Designing a nanobody against small nuclear ribonucleoprotein E

The starting design is a nanobody modelled against the strands and neighbouring helix of its target, small nuclear ribonucleoprotein E from teleost fish. Every structure here is computed, and each shift in binding is a prediction that no experiment has checked.

Target sequence: MAYRGQGQKVQKVMVQPINLIFRYLQNRSRIQVWLYEQVNMRIEGCIIGFDEYMNLVLDDAEEVHMKTKNRKPLGRIMLKGDNITLLQSVSN

Starting nanobody: QVQLQESGGGLVQAGGSLRLSCAASGITIRSNMMAWYRQTPGKQRERIAIISTSGSTFYVDSVKGRFTISRDDAKNTMYLQMNSLIPEDTAVYYCNLLKFLRNTAEEFWGRGTQVTVSS

This is the structural model for those sequences.
Amino acid sequence: MAYRGQGQKVQKVMVQPINLIFRYLQNRSRIQVWLYEQVNMRIEGCIIGFDEYMNLVLDDAEEVHMKTKNRKPLGRIMLKGDNITLLQSVSN
Amino acid sequence: QVQLQESGGGLVQAGGSLRLSCAASGITIRSNMMAWYRQTPGKQRERIAIISTSGSTFYVDSVKGRFTISRDDAKNTMYLQMNSLIPEDTAVYYCNLLKFLRNTAEEFWGRGTQVTVSS
Repeated sequence: MAYRGQGQKVQKVMVQPINLIFRYLQNRSRIQVWLYEQVNMRIEGCIIGFDEYMNLVLDDAEEVHMKTKNRKPLGRIMLKGDNITLLQSVSN
Repeated sequence: QVQLQESGGGLVQAGGSLRLSCAASGITIRSNMMAWYRQTPGKQRERIAIISTSGSTFYVDSVKGRFTISRDDAKNTMYLQMNSLIPEDTAVYYCNLLKFLRNTAEEFWGRGTQVTVSS
């Protein structure tokens, strides 16, 4: 039986390779960040820094409320890697 | 007070090499993310090399294989070894340090050093 038990527990998104984060940073991509156990709000911003624990520094960051579409400017923030579920490039 | 001072720039012929230094004072460079940027007139600064808090290195494609970023924690100094230089490498090179804080980050810049690559 293939071992799937580890893949079924809550898995932190920062299993993504550090090279992907570097590509977002280098391309100056604005990204949307999905947060652990948070479905109603995401963070958008441009990555300007990261560390080996996948903590991210975002510039021009915003809270994006998914139901209302309201945006709240946050400026420059640091997101703890433990709270990040998924990173996506913003296409629009 | 934090200061970053670049040195080692100058005029060099294509194919040549230079080593840039960034000496830091008022902050320890160990465990901070640092980077080299360059800027040509009329363009935005381009980040070309990064050294992470753990010492991992990353490069843009245009310099990968030719440039090497490193740091010497004992001298509190970051370096950029630039080999096989081409005229397109001509720019002002800036040292950058990103200090992680509890909920944000503080960014520090050097004053820059000019690199000119003649054909």

Numbering is sequential along each chain, with no antibody scheme. The binder's CDR2 covers the target's helix at Phe22 and Leu25 and reaches its acidic Asp51 and Glu52. CDR1 rests on target Gly49 and Phe50, while CDR3 lies across target Ile48 and Val57 and runs alongside Arg76 and Met78. The framework meets target Leu25, Gln26 and Arg28. Each design edits the binder of the baseline, the best design so far.

1. Q: What happens with histidine in place of Thr53, tyrosine in place of Phe100 and aspartate in place of Thr104? A: The combination is expected to hurt binding greatly. Thr53 hydrogen-bonds to target Glu52, Phe100 packs against target Phe50, Asp51 and Val57, and Thr104 bonds to the backbone of target Arg76. The edited binder has no reliable placement, so the cause cannot be traced to one edit.

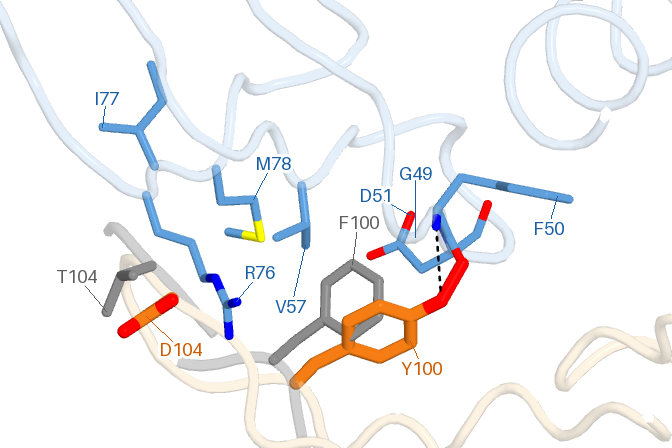
Tyrosine in place of Phe100 and aspartate in place of Thr104 near target Phe50, Val57 and Arg76, with old side chains gray, new ones orange and target residues blue. Each close-up shows one of several predicted models, with close polar atoms joined by dashes; the description keeps to bonds found in a majority of the models.

2. Q: What does glutamate in place of Ala105 do? A: It is expected to hurt badly. Alanine's methyl group sits against target Val57, and with glutamate the model finds no convincing fit. A long, charged side chain probably suits this close, nonpolar contact poorly.

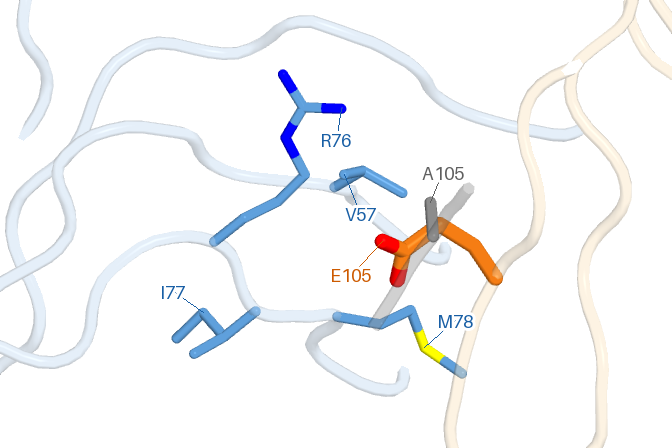
Glutamate in place of Ala105, near target Val57, Arg76 and Met78.

3. Q: How about leucine in place of Ile50 and arginine in place of Tyr59? A: Predicted binding stays about level. Leucine keeps isoleucine's packing on target Phe22 and Leu25 and also reaches target Phe50, while residue 59 only grazes Phe22 in either form. The nonpolar contact survives, but the baseline stands.

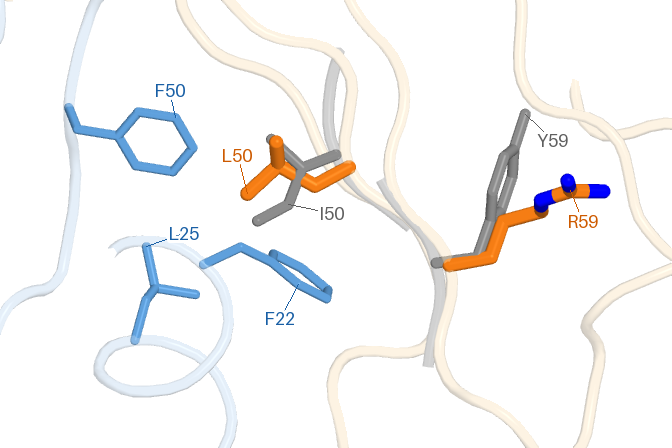
Leucine in place of Ile50 and arginine in place of Tyr59, with target Phe22, Leu25 and Phe50.

4. Q: And tyrosine in place of Phe58? A: Little change is expected. Either ring lies against target Ile18, Phe22 and Phe50, so there seems to be room for the hydroxyl. Binder Thr53 gains a bond to the backbone of target Glu52, without evident benefit, and the edit is not kept.

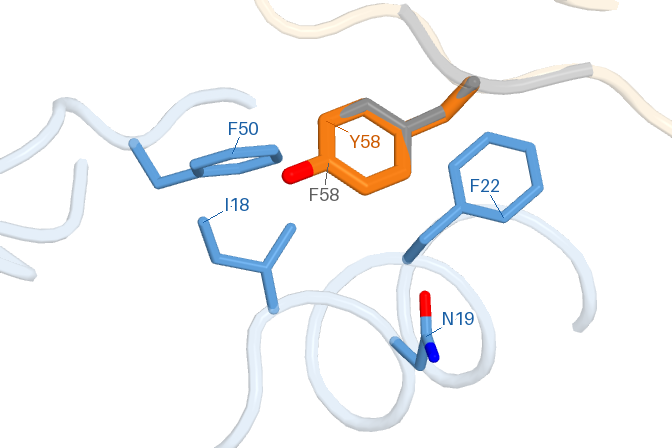
Tyrosine in place of Phe58, beside target Ile18, Phe22 and Phe50.

5. Q: What follows from valine in place of Ile50 and tyrosine in place of Phe100? A: The pair is expected to hurt, and its position on the target becomes uncertain. Valine may reach the target's helix less well, or tyrosine's hydroxyl may sit poorly near target Val57. Tyr100 also appears in design 1, but never alone.

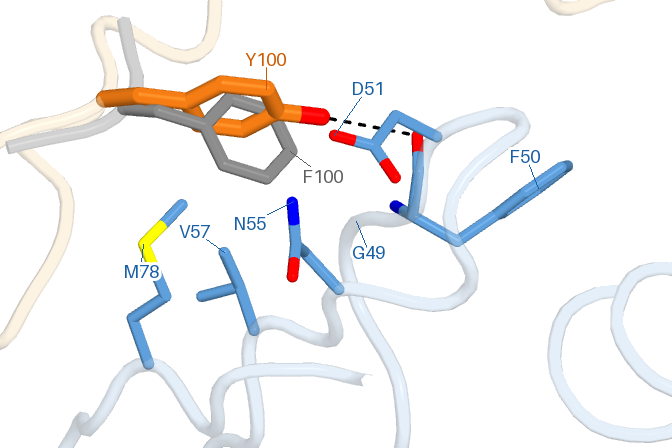
Tyrosine in place of Phe100, near target Phe50, Asp51 and Val57.

6. Q: What of asparagine in place of Thr53 and methionine in place of Phe58? A: The predicted effect is roughly neutral, and the baseline stays. Asparagine only brushes target Asp51 and Glu52, giving up threonine's hydrogen bond, and methionine retains just Phe22 of the ring's target partners. Binder Gln44 also loses its bond to target Arg28. The contacts do not explain why this costs so little.

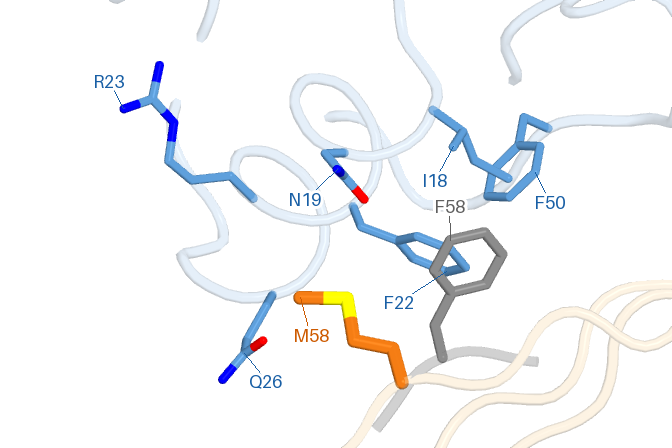
Methionine in place of Phe58, near target Ile18, Phe22 and Phe50.

7. Q: How does isoleucine in place of Leu98 fare? A: This edit is expected to hurt. Leucine packs against target Ile48 and Val57, whereas the isoleucine design has no dependable pose. The two are equally large and nonpolar, so branching next to the backbone may be the difficulty.

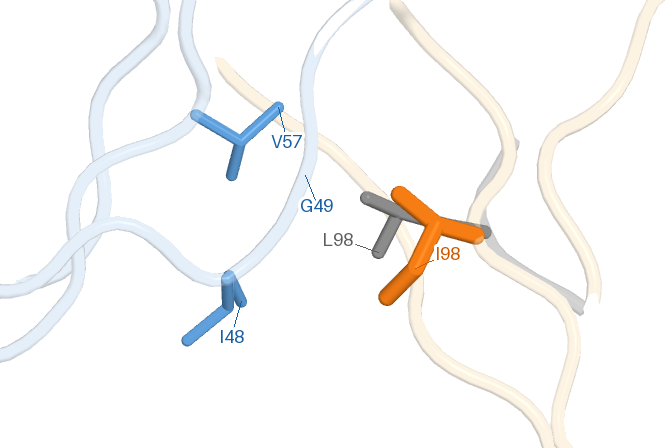
Isoleucine in place of Leu98, with target Ile48, Gly49 and Val57.

8. Q: What comes of glutamine in place of Glu107? A: Binding is predicted to suffer. Glutamate forms a salt bridge with target Arg76, which neutral glutamine scarcely touches. Elsewhere, binder Thr53 shifts its bond to the backbone of target Glu52, and Leu98 reaches target Gly49. The lost charge pairing is the likeliest cost.

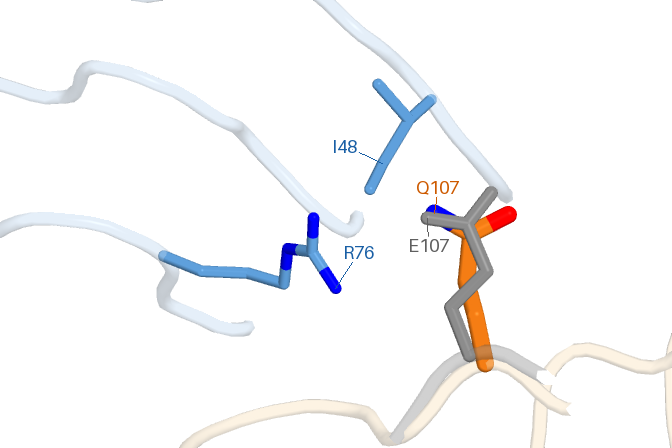
Glutamine in place of Glu107, with target Ile48 and Arg76.

9. Q: What about glutamine in place of Ala105? A: It is expected to hurt severely. No trustworthy arrangement replaces the one with alanine against target Val57. Since neutral glutamine fares like glutamate, size or polarity probably matters here more than charge.

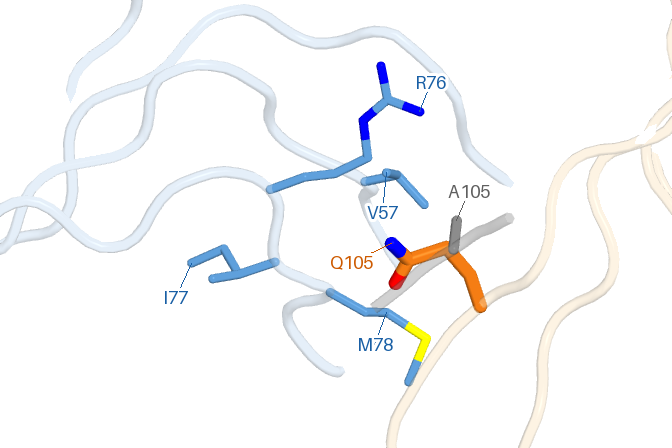
Glutamine in place of Ala105, near target Val57, Arg76 and Met78.

10. Q: What happens with serine in place of Thr53 and methionine in place of Phe100? A: Together they are expected to help, and they become the baseline. Serine keeps the bond to target Glu52 and adds one to its backbone. Methionine holds the ring's contacts with target Phe50, Asp51 and Val57 and reaches Asn55, perhaps through its flexibility. The framework releases target Arg28 and engages Gln26 more closely. Either edit could supply the gain.

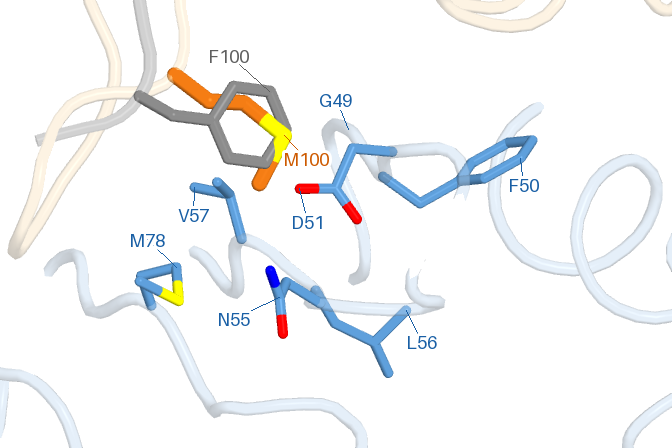
Methionine in place of Phe100, among target Phe50, Asp51, Asn55 and Val57.

11. Q: How do tyrosine in place of Ser52 and glycines in place of Ser56 and Phe58 fare? A: A steep loss is predicted. In the baseline, Ser52 touches target Phe50, Ser56 touches target Phe22, and Phe58 covers target Phe22 and Gln26. The edited design has no credible pose. Tyrosine may crowd its site, while the glycines remove packing and may loosen the loop.

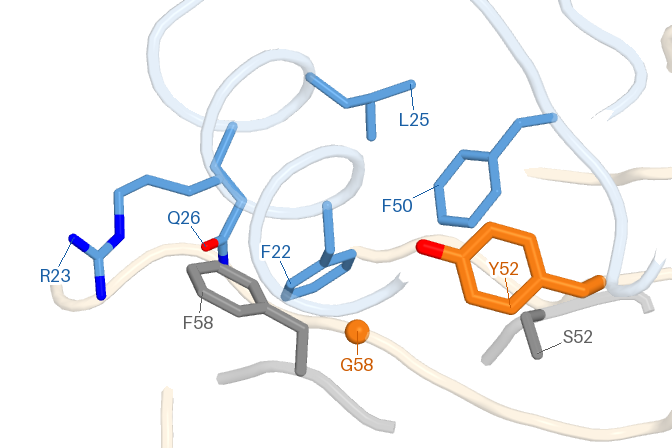
Tyrosine in place of Ser52 and glycine in place of Phe58, near target Phe22, Gln26 and Phe50.

12. Q: And asparagine in place of Ser56 with aspartate in place of Glu107? A: They are expected neither to help nor to hurt much, and are left behind. Asparagine extends serine's contact with target Phe22 to Ile18, while packing shifts around target Gly49 and Asp51. Neither acid at 107 holds the target steadily in this setting, which may be why shortening it matters little.

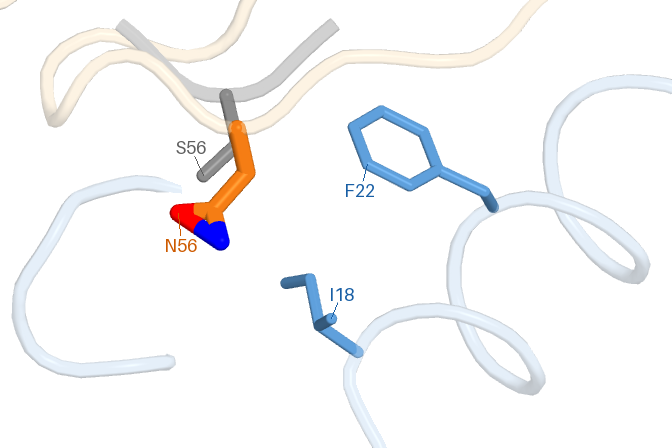
Asparagine in place of Ser56, beside target Ile18 and Phe22.

13. Q: What results from glutamine in place of Met33, glutamate in place of Arg102 and arginine in place of Asn103? A: The set is expected to help greatly and is carried forward. Methionine packs on target Leu25, Gly49 and Phe50, whereas glutamine hydrogen-bonds to the backbone of target Ile48 and Phe50. Residue 102 still only skims target Met78, and 103 keeps its backbone bond to it. Binder Thr104 and Glu107 engage target Arg76 again, as Arg47 lets go of target Gln26. An amide satisfying the strand's backbone is a plausible explanation, though no design isolates it.

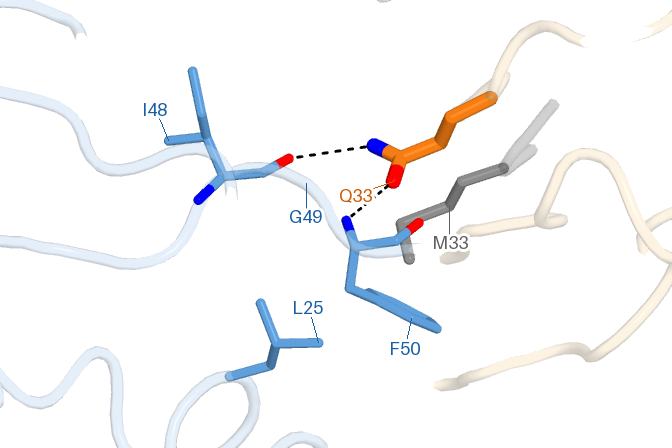
Glutamine in place of Met33, with target Leu25, Ile48, Gly49 and Phe50.

14. Q: What about threonine in place of Phe58, valine in place of Leu98 and methionine in place of Glu107? A: These are expected to hurt heavily, and the model cannot place the binder with confidence. The edits remove the ring against the target's helix, shorten the contact with target Ile48 and Val57, and drop the charge facing target Arg76. The last two echo designs 7 and 8, but their shares are unknown.

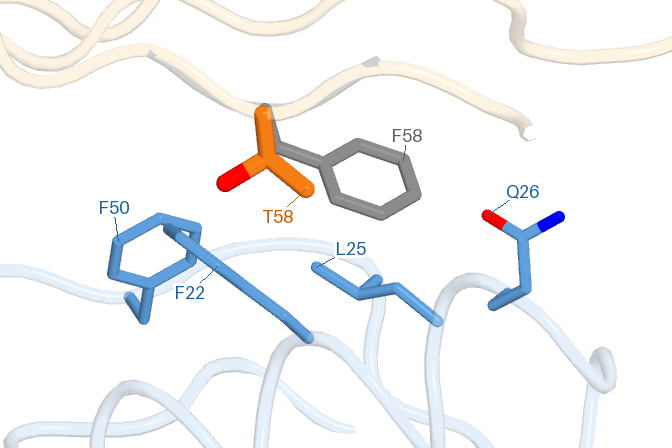
Threonine in place of Phe58, laid onto the baseline's pose near target Phe22, Leu25 and Gln26.

15. Q: What do asparagine in place of Tyr59 and histidine in place of Met100 do? A: Predicted binding falls sharply. Residue 59 loses only a glancing touch on target Gln26. Methionine spans target Phe50, Asp51, Asn55, Val57 and Met78, but histidine keeps just Val57, and binder Glu107 stops packing on target Arg76. The rigid, polar ring is the likelier cause.

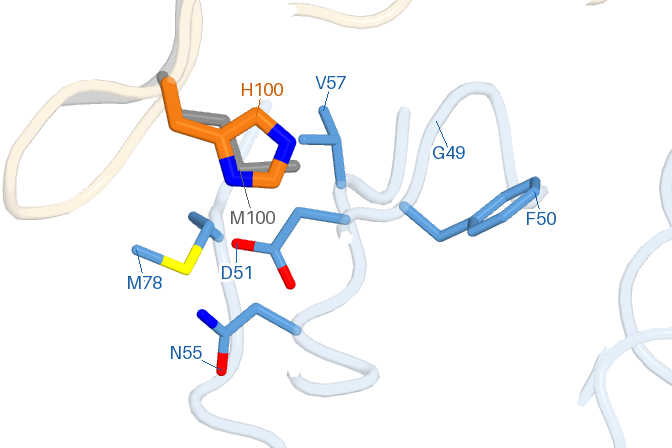
Histidine in place of Met100, near target Phe50, Asn55, Val57 and Met78.

16. Q: How about glycine in place of Ser54? A: It is expected to help, and it joins the baseline. Serine merely rests against target Glu52, while glycine bonds to it through the backbone. Binder Ser52 and Ser56 gain bonds to the same glutamate, and Ser52 packs on target Phe50. Glycine's freedom probably lets the loop curl around the acid.

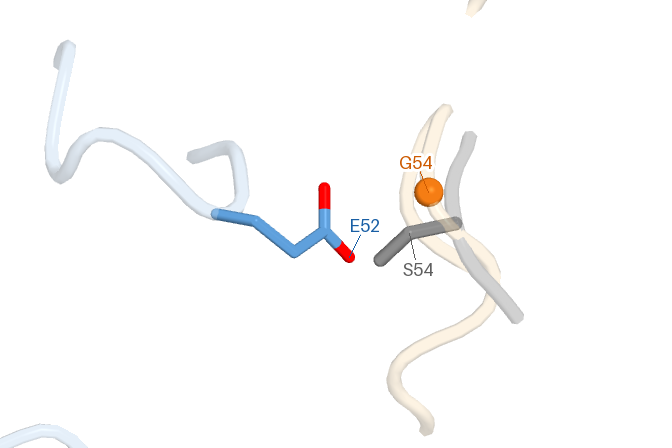
Glycine in place of Ser54, beside target Glu52.

17. Q: What happens with lysine in place of Ser52? A: This is expected to hurt greatly. The binder's serine fits against target Phe50 and bonds to target Glu52, and with lysine no reliable pose emerges. Despite the opposite charge nearby, there is probably too little room, as the tyrosine in design 11 may also suggest.

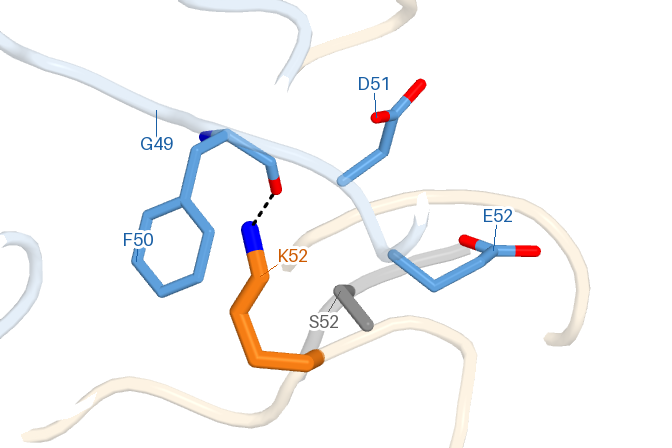
Lysine in place of Ser52, near target Phe50, Asp51 and Glu52.

The best design overall is design 16, carrying Gln33, Ser53, Gly54, Met100, Glu102 and Arg103. It is predicted to bind far better than the start, with a confidently modelled interface.

Final nanobody: QVQLQESGGGLVQAGGSLRLSCAASGITIRSNQMAWYRQTPGKQRERIAIISSGGSTFYVDSVKGRFTISRDDAKNTMYLQMNSLIPEDTAVYYCNLLKMLERTAEEFWGRGTQVTVSS

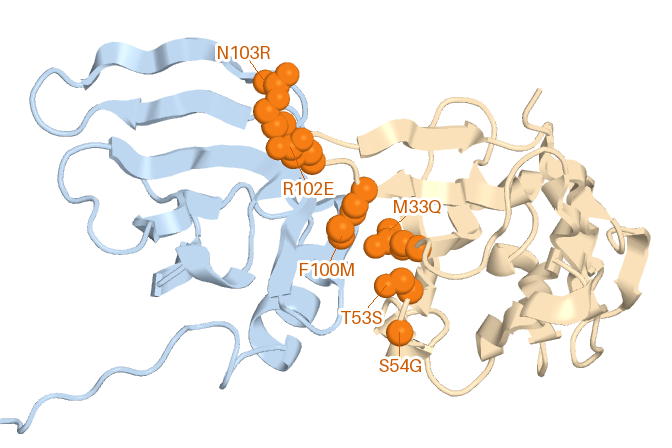
The final complex, with the target pale blue, the binder pale orange and side chains that differ from the start as orange spheres.

Against this target, the predictions favor nonpolar packing bordered by hydrogen bonds. On the target's strands, they favor binder leucine at 98, flexible methionine at 100 and small alanine at 105 around Val57, with glutamine at 33 bonding to the backbone of Ile48 and Phe50. The support for 33 and 100 comes from combined edits. The target's helix suits sizeable hydrophobic side chains at binder 50 and 58, with some latitude in shape. Target Glu52 suits a compact loop with serine at 52 and glycine at 54, and target Arg76 an acid at 107, next to CDR3's backbone pairing with target Met78. The predictions argue against long side chains at 52 or 105, branching near the backbone at 98, neutralizing 107 and, less certainly, polar rings at 100.